# Reviewing mutations in a minibinder against RPC3

The site on DNA-directed RNA polymerase III subunit RPC3-like isoform X1, from Bilateria, posed a problem of mixed chemistry. Its largely helical surface set leucines, valines and a tryptophan among charged and polar side chains. A binder had to cover the hydrophobic patches without burying polar groups unpaired.

Target sequence: MKRYLEMKQIEDLSVMLPKDAKEYTYKMLQENFITVQEIPRTPDHAPSRTFYLFHVDLVQLCRSLLDRCYKVMFNSICHREFINREHKRLLEKKQRVEAITATLQQSGADSTQIQEVEDMISPPEHAQLERVKQNTNKLEHSEIQLDETIFTLSMWLKAIGEK

The starting design was an 88-residue minibinder with three helices.

Starting sequence: MSEEEKELILFLALLKAIPKAIAILIQIEIYNDGFFDDDDDFDDVDDLLDDFIELFDEDTQSFLRILTAFLRDEIKEEIKKQRRRNRR

Predicted complex (target, then binder):
Amino acid sequence: MKRYLEMKQIEDLSVMLPKDAKEYTYKMLQENFITVQEIPRTPDHAPSRTFYLFHVDLVQLCRSLLDRCYKVMFNSICHREFINREHKRLLEKKQRVEAITATLQQSGADSTQIQEVEDMISPPEHAQLERVKQNTNKLEHSEIQLDETIFTLSMWLKAIGEK
Amino acid sequence: MSEEEKELILFLALLKAIPKAIAILIQIEIYNDGFFDDDDDFDDVDDLLDDFIELFDEDTQSFLRILTAFLRDEIKEEIKKQRRRNRR
Repeated sequence: MKRYLEMKQIEDLSVMLPKDAKEYTYKMLQENFITVQEIPRTPDHAPSRTFYLFHVDLVQLCRSLLDRCYKVMFNSICHREFINREHKRLLEKKQRVEAITATLQQSGADSTQIQEVEDMISPPEHAQLERVKQNTNKLEHSEIQLDETIFTLSMWLKAIGEK
Repeated sequence: MSEEEKELILFLALLKAIPKAIAILIQIEIYNDGFFDDDDDFDDVDDLLDDFIELFDEDTQSFLRILTAFLRDEIKEEIKKQRRRNRR
């Protein structure tokens, strides 16, 4: 289905200042995202431009961006899993130390006993754990942003009847 | 409200979201290169945008160059927002 609107309709429906709506529409026309189709009035009218236009092929853009988002999401998840796998023994060691510490705290151990257990992880190992945490936190943050972006693009495609 | 009016409203809402989507993809794909990167020294957002466009096929590249020319300032602002968020 072709969708076309007059400039007045674009201004009214966009809820933009008329100047801004015109500028954006003309930029889209100038950059070939939309086209002008002149609809002649009756033959006895002076030539006038009333216009419009074809729909913009934002479906193609939206699908391309969505495909890229899925690829990047997959790569991010795989990368986060790879990092966790590369440091599996260290992460398991930290989990064991945390479990022992929690048990000692619950049994009323003093801070000296708790510190001795926490010192089982060496300073180089602490540095590596922090680096792994920073890496995986950045990947998880990106995955959340991608998920929101995927949702927005997918909703738009569904709303216009595309898959 | 008619179906054409709903489509226009969705179209304009998506155009507000496109610069943000592009900025997020640039931050993840180009700036981080799929790996953790703690050095954020890129100063030229136009180079980042060019690198992003090169990821797509040729027909999509032509379309993106036209669209991003229109939205250039909005995309630059969203990239700056993403870089600030990632430094934390």

All complexes were modeled, so both structures and outcomes were predictions rather than measurements. Each mutant was made from, and compared with, the best design so far, called the template. All mutations were in the binder.

## Aspartate 37 to threonine, threonine 60 to asparagine

This mutant was superior to the start by the score and became the template. Binder Thr37 grazed target Lys138, where the aspartate had made no steady contact. Asn60 stayed as lightly engaged with target Gln60 and Ser64 as threonine had been, and binder Glu7 stopped packing against target Arg3. These small differences did not explain the gain.

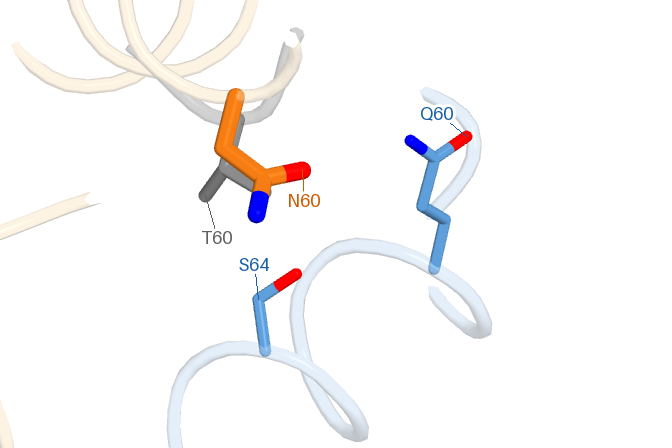
Threonine 60 to asparagine beside target Gln60 and Ser64, with the old side chain gray, the new one orange and target residues blue. Each close-up shows one of several predicted models, with close polar atoms joined by dashes; the text goes by what most predictions agree on, which may be fewer bonds.

## Isoleucine 18 to phenylalanine, phenylalanine 36 to leucine, leucine 64 to asparagine

By the score, the mutant was far inferior, and it could not be placed reliably on the target. Binder Ile18 had rested against target Leu61 and Leu65, while positions 64 and 36 had brushed target Leu61 and Lys138, respectively. A bulky ring and a polar amide may have fitted that leucine patch poorly.

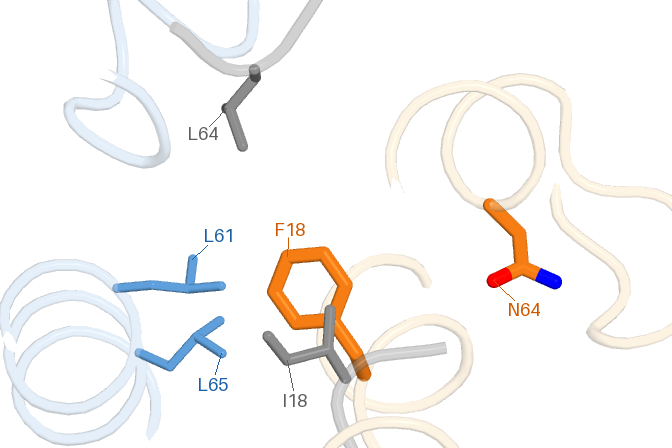
Isoleucine 18 to phenylalanine and leucine 64 to asparagine, with target Leu61 and Leu65.

## Leucine 10 to asparagine, isoleucine 22 to valine, aspartate 46 to glutamate, phenylalanine 63 to leucine

The combination proved far inferior by the score and gave no dependable complex. Binder Leu10 had covered target Ala159 and Ile160 and made a backbone hydrogen bond to Trp156. Binder Phe63 had spanned target Met28, Phe33, Val56, Gln60 and Leu61. The mutations at 22 and 46, beside target Leu65 and Val15, were conservative, so polarity at position 10 was a plausible but unisolated cause.

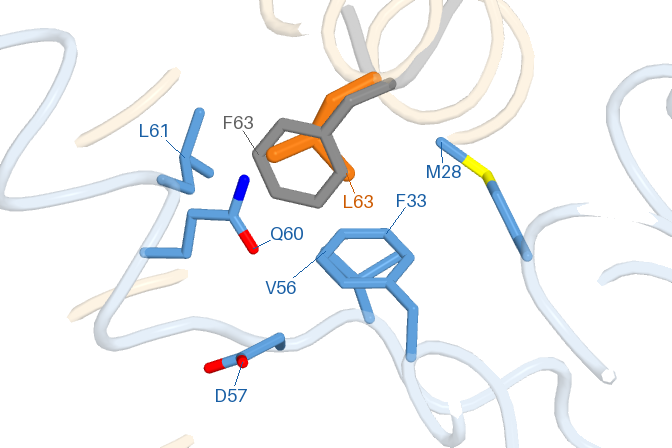
Phenylalanine 63 to leucine, overlaid on the template's pose near target Met28, Phe33, Val56 and Leu61.

## Glutamate 3 to leucine, serine 62 to glutamate, phenylalanine 63 to leucine, asparagine 86 to methionine

Superior by the score, this mutant replaced the template. Binder Met86 gained packing against target Lys138, probably along its hydrocarbon stem, and Leu3 just reached target Lys163. Binder Leu55 also settled against target Arg68.

Glu62 gave up the serine's contact with target Tyr24, and Leu63 kept only target Val56 and Gln60. Leucine was thus tolerated at 63, suggesting that its companions had contributed to the preceding loss.

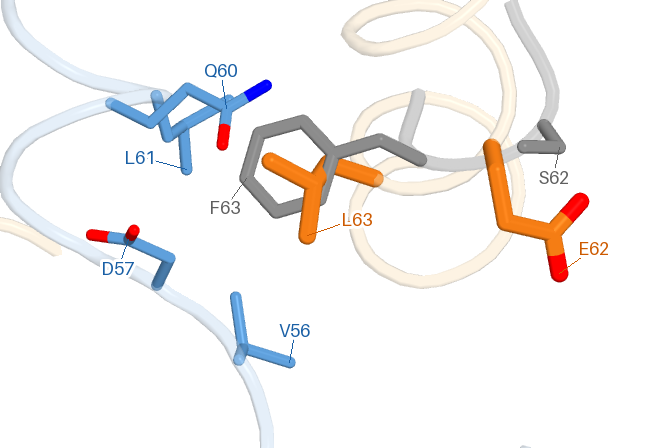
Phenylalanine 63 to leucine and serine 62 to glutamate, with target Val56, Asp57, Gln60 and Leu61.

## Leucine 55 to alanine, leucine 64 to aspartate, isoleucine 66 to valine

The result was far inferior by the score, with no trustworthy placement. Binder Leu55, Leu64 and Ile66 had lain against target Arg68, Leu61 and Phe33, respectively. Every mutation removed hydrophobic surface, and putting a carboxylate against the target's leucine may have been especially costly.

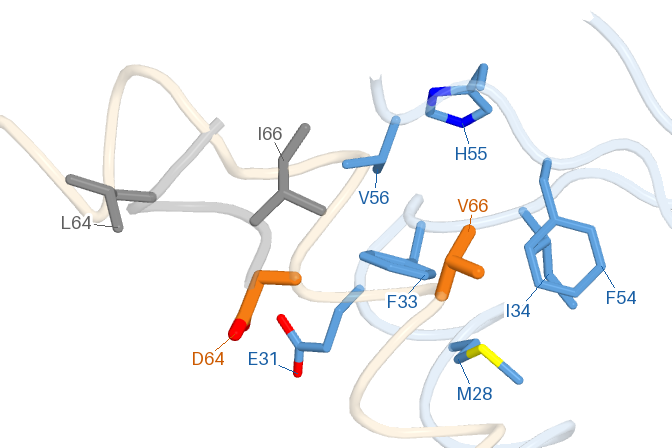
Isoleucine 66 to valine and leucine 64 to aspartate, overlaid on the template's pose with target Met28, Glu31, Phe33 and Val56.

## Asparagine 32 to leucine, arginine 85 to glutamate

This pair was superior by the score and was carried forward. Binder Leu32 met target Asn75, Ser76 and His79, where asparagine had lacked a steady partner. Glu85 packed against target His141 in place of the arginine's hydrogen bond. Elsewhere, binder Tyr31 gained target Leu139, while binder Leu8 left target Leu13. Better coverage around position 32 may have helped.

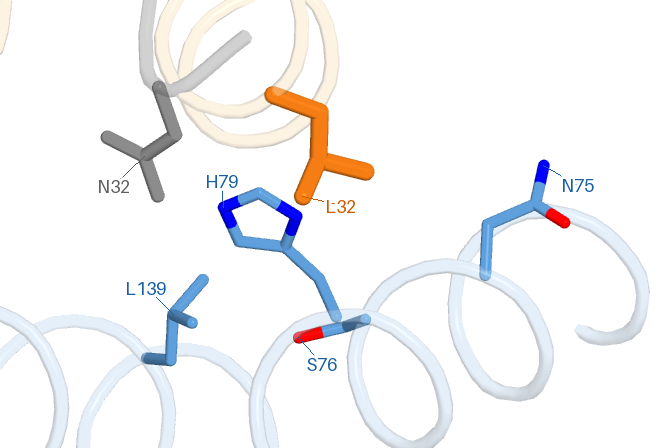
Asparagine 32 to leucine, with target Asn75, Ser76, His79 and Leu139.

## Isoleucine 28 to alanine, leucine 55 to aspartate, glutamate 58 to proline, aspartate 59 to serine

Together these made a mutant superior by the score, which became the template. Binder Asp55 exchanged packing for a salt bridge with target Arg68, which also gained a backbone hydrogen bond from binder Phe52. Ser59 turned a glancing contact with target Gln60 into a hydrogen bond.

These polar pairings plausibly offset the lighter contact of Ala28 with target Val72, Ser142 and Leu146. Position 58 had no steady partner before or after.

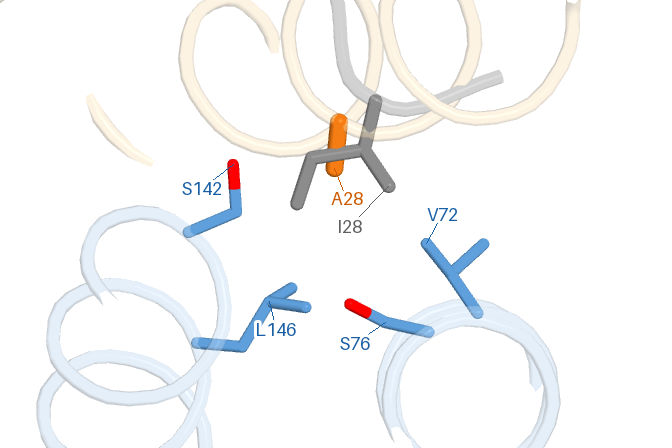
Isoleucine 28 to alanine, with target Val72, Ser76, Ser142 and Leu146.

## Glutamate 4 to serine, leucine 32 to asparagine, phenylalanine 70 to glutamate

By the score this mutant was superior, and its mutations were kept. In a shifted pose, the restored binder Asn32 hydrogen-bonded to the backbone of target Val72 and lay against Asn75 and Ser76. Target His79 now engaged binder Tyr31 and Phe36.

Glu70 abandoned the ring's contacts with target Lys27, Met28 and Glu31, and position 4 remained unengaged. The return to asparagine suggested that the preference at 32 depended on the pose and the accompanying mutations.

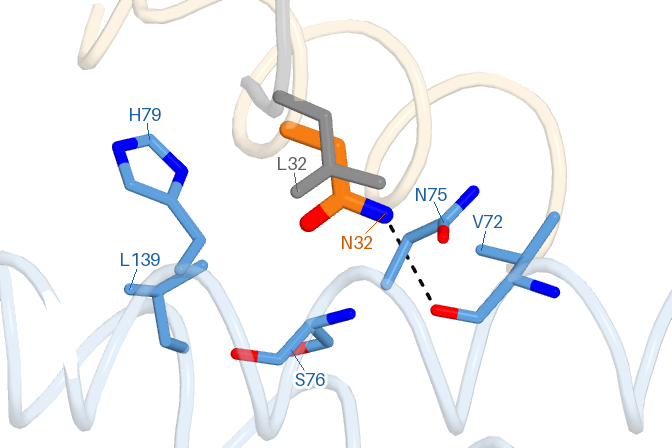
Leucine 32 to asparagine, with target Val72, Asn75, Ser76 and His79.

## Leucine 12 to tyrosine, isoleucine 18 to threonine, isoleucine 66 to glutamate, glutamate 74 to leucine

This set came out far inferior by the score, and no reliable complex emerged. Binder Leu12 had only skimmed target Thr25, as Ile18 had target Leu61 and Leu65. Positions 66 and 74 had no steady partners. Such sparse contacts explained little, although replacing both isoleucines with polar residues could have disturbed the binder's own core.

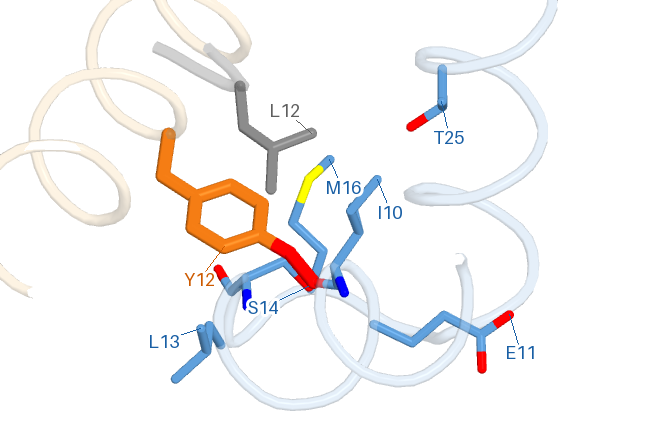
Leucine 12 to tyrosine, with target Ile10, Leu13, Ser14, Met16 and Thr25.

## Lysine 16 to methionine, alanine 28 to proline, glutamate 29 to aspartate, glutamate 74 to glutamine

The mutant was far inferior by the score and lacked a credible pose. Binder Lys16 had leaned on target Met16, and binder Glu29 had formed a salt bridge with target Arg68 while covering Val72. Position 74 had been unengaged. Proline probably distorted the first helix, and the shorter aspartate may have fallen short of the arginine.

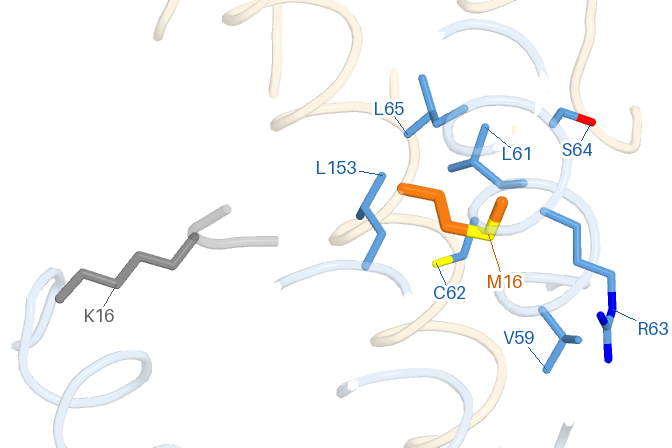
Lysine 16 to methionine, overlaid on the template's pose with target Leu61, Cys62, Leu65 and Leu153.

## Serine 4 to valine, lysine 16 to tyrosine, phenylalanine 36 to histidine, glutamate 74 to methionine

Against the template, this mutant was far inferior by the score. Binder Phe36 had nestled among target His79, Asn135, Lys138 and Leu139, whereas histidine offered only hydrogen bonds to Asn135 and Lys138. The pose moved, and binder Leu10 and Leu14 lost interactions with target Trp156.

Tyr16 retained target Met16, Met74 reached target Tyr24, and Val4 stayed free. The new contacts apparently could not repay the lost packing.

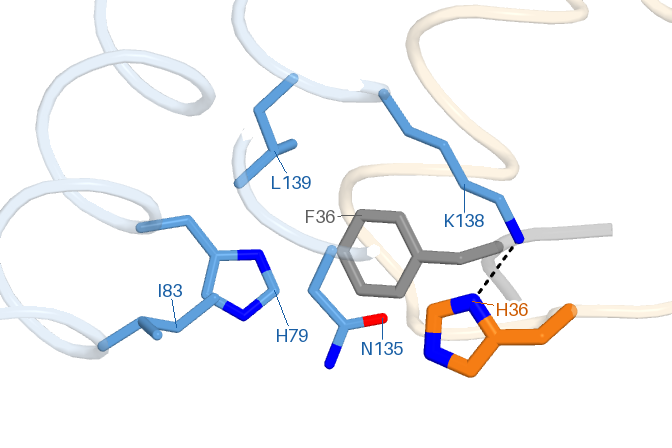
Phenylalanine 36 to histidine, with target His79, Ile83, Asn135, Lys138 and Leu139.

## Tyrosine 31 to glutamate, asparagine 60 to threonine

The pair was inferior by the score. Binder Glu31 still lay against target Lys138 but lost the backbone hydrogen bond to His79, while Thr60 preserved the hydrogen bond to target Ser64. As the pose changed, binder Phe36 slipped from target His79 and Asn135, hinting that the tyrosine had helped seat the nearby loop.

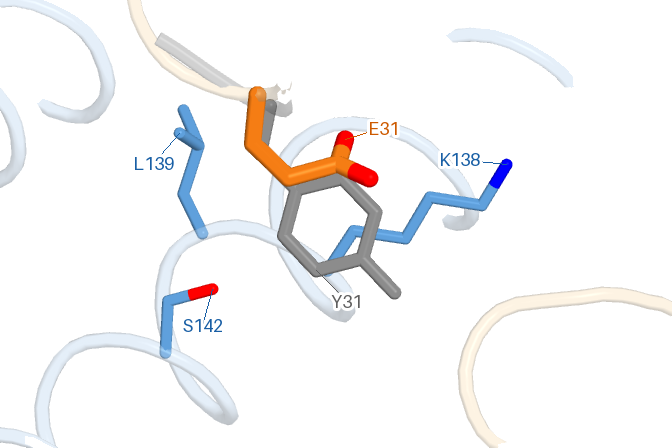
Tyrosine 31 to glutamate, with target Lys138, Leu139 and Ser142.

## Phenylalanine 52 to isoleucine, arginine 88 to aspartate

These mutations left the design inferior by the score. Binder Ile52 kept its packing against target Arg68 but not the backbone hydrogen bond, and position 88 remained unengaged. The binder shifted, gaining contacts at target Gln60 and Leu61 while its Leu25 left target Leu146 and its Phe56 left target Arg68. The branched isoleucine may have altered how the second helix sat.

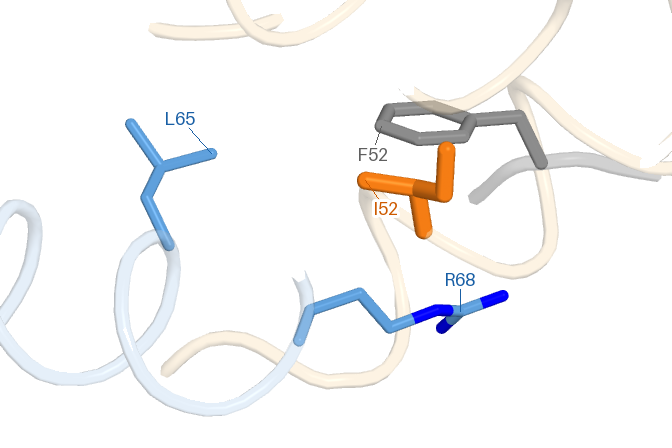
Phenylalanine 52 to isoleucine, with target Leu65 and Arg68.

## Glutamate 7 to phenylalanine, leucine 8 to isoleucine, leucine 12 to valine, phenylalanine 52 to glutamate

Far inferior by the score, this mutant had no convincing placement. Binder Glu7 and Leu12 had merely grazed target Ile160 and Thr25, respectively, and Leu8 had no steady partner. Phe52 had the firmest contact, with target Arg68. Its ring may have supplied packing that a complementary charge could not replace, though the other mutations clouded that reading.

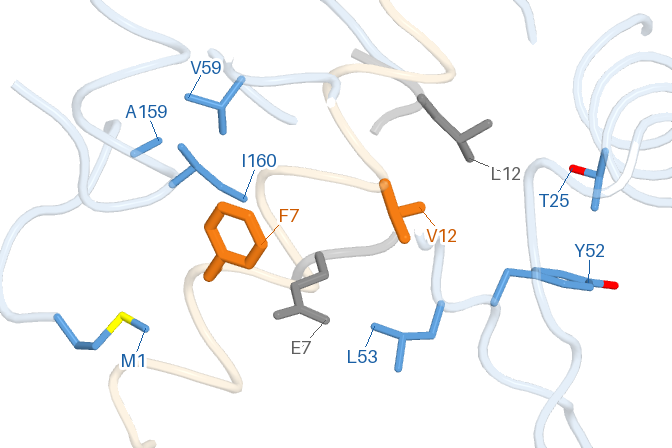
Glutamate 7 to phenylalanine and leucine 12 to valine, overlaid on the template's pose with target Thr25, Ala159 and Ile160.

## Phenylalanine 36 to leucine, leucine 71 to isoleucine

By the score, this pair was far inferior. Of the phenylalanine's partners, binder Leu36 retained only target Asn135. The pose shifted, and binder Asp38 lost its salt bridge with target Lys138. Since position 71 made no steady contact in either form, the likeliest reading was that position 36 needed a broad, flat hydrophobic ring.

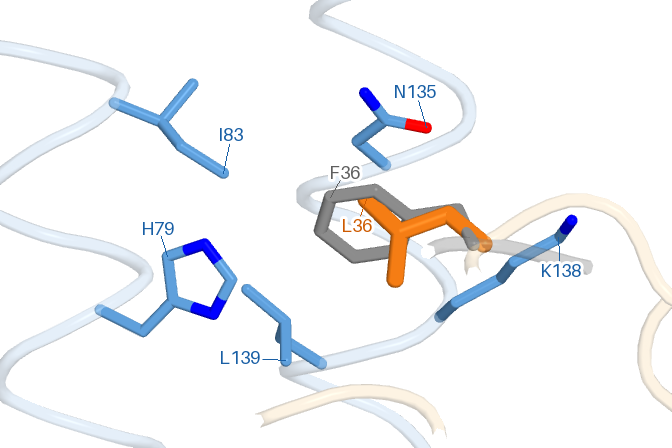
Phenylalanine 36 to leucine, with target His79, Ile83, Asn135, Lys138 and Leu139.

## Leucine 10 to alanine, alanine 28 to proline, phenylalanine 36 to isoleucine, glutamate 70 to phenylalanine

This combination was far inferior by the score. In an altered pose, binder Ala10 still met target Trp156 but no longer Ala159 or Ile160. Pro28 lost its light contacts, and Ile36 only brushed target Lys138. Phe70 recovered target Lys27, Met28 and Glu31, which seemingly could not compensate for the losses along the first helix and loop.

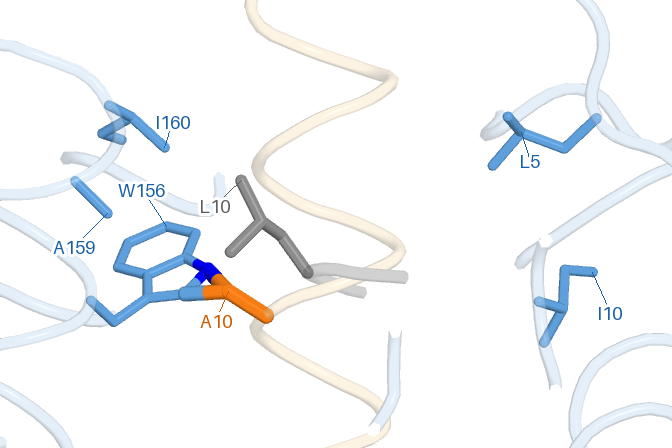
Leucine 10 to alanine, with target Trp156, Ala159 and Ile160.

## Glutamate 7 to tyrosine, isoleucine 9 to leucine, leucine 25 to tyrosine, alanine 28 to isoleucine

The mutant proved far inferior by the score. Binder Leu25 had fitted among target Arg68, Cys69, Val72 and Leu146, but tyrosine kept only Val72. Ile28 pressed against target Ser142, Tyr7 against target Ile160, and Leu9 traded target Ile10 for Leu13 and Trp156.

The pose moved, breaking the salt bridge from binder Glu29 to target Arg68. Earlier templates had accommodated Ile28, so crowding by Tyr25 was the stronger suspect.

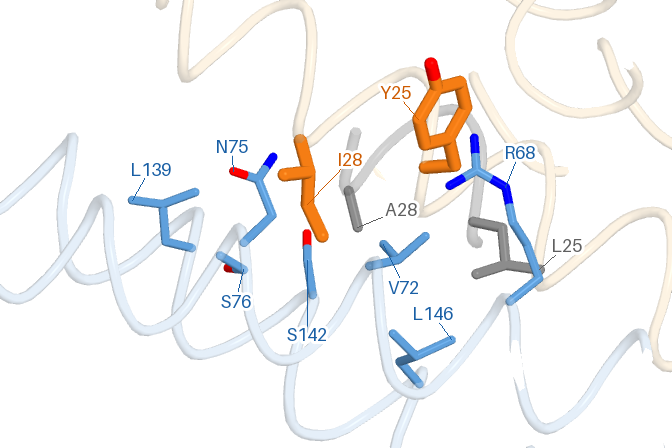
Leucine 25 to tyrosine and alanine 28 to isoleucine, with target Arg68, Val72, Ser142 and Leu146.

## The resulting design and the target's preferences

The best design was the template formed by glutamate 4 to serine, leucine 32 to asparagine and phenylalanine 70 to glutamate. It inherited Leu3, Ala28, Thr37, Asp55, Pro58, Ser59, Asn60, Glu62, Leu63, Glu85 and Met86. It was far superior to the start by the score, and its interface was predicted with confidence.

Final sequence: MSLSEKELILFLALLKAIPKAIAILIQAEIYNDGFFTDDDDFDDVDDLLDDFIEDFDPSNQELLRILTAELRDEIKEEIKKQRREMRR

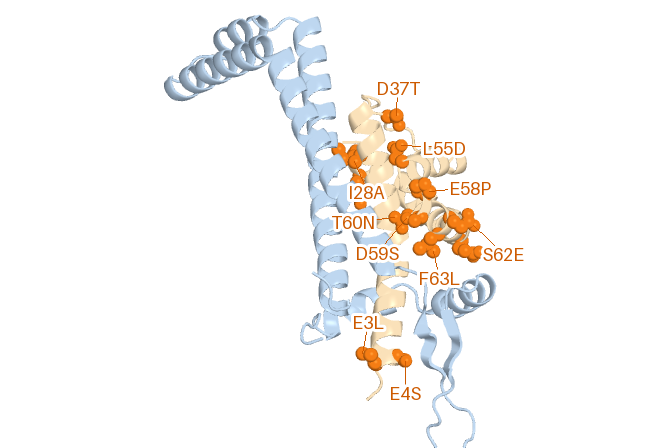
The final complex, with the target pale blue, the binder pale orange and side chains that differ from the start as orange spheres.

The predictions favored hydrophobic anchors of the proper shape, although grouped mutations made each assignment an inference. Binder Phe36 sat between target His79 and Leu139, and Leu25 between target Val72 and Leu146. Binder Leu10 and Leu14 covered target Trp156, while binder Leu63 and Leu64 covered target Leu61.

Around these anchors, the models favored matched polar partners. Target Arg68 took both acids and rings from the binder: Glu29, Asp55, Phe52 and Phe56. Target Lys138 similarly took binder Asp38, Tyr31 and Met86. Small polar residues at binder positions 32, 59 and 60 supplied hydrogen bonds, while the contacts of binder Phe70 appeared dispensable.

The predictions disfavored mutants that replaced the rings at binder positions 31, 36 or 52, shrank position 10, put polar residues at 10, 18 or 64, enlarged position 25, or placed proline at 28 in the first helix.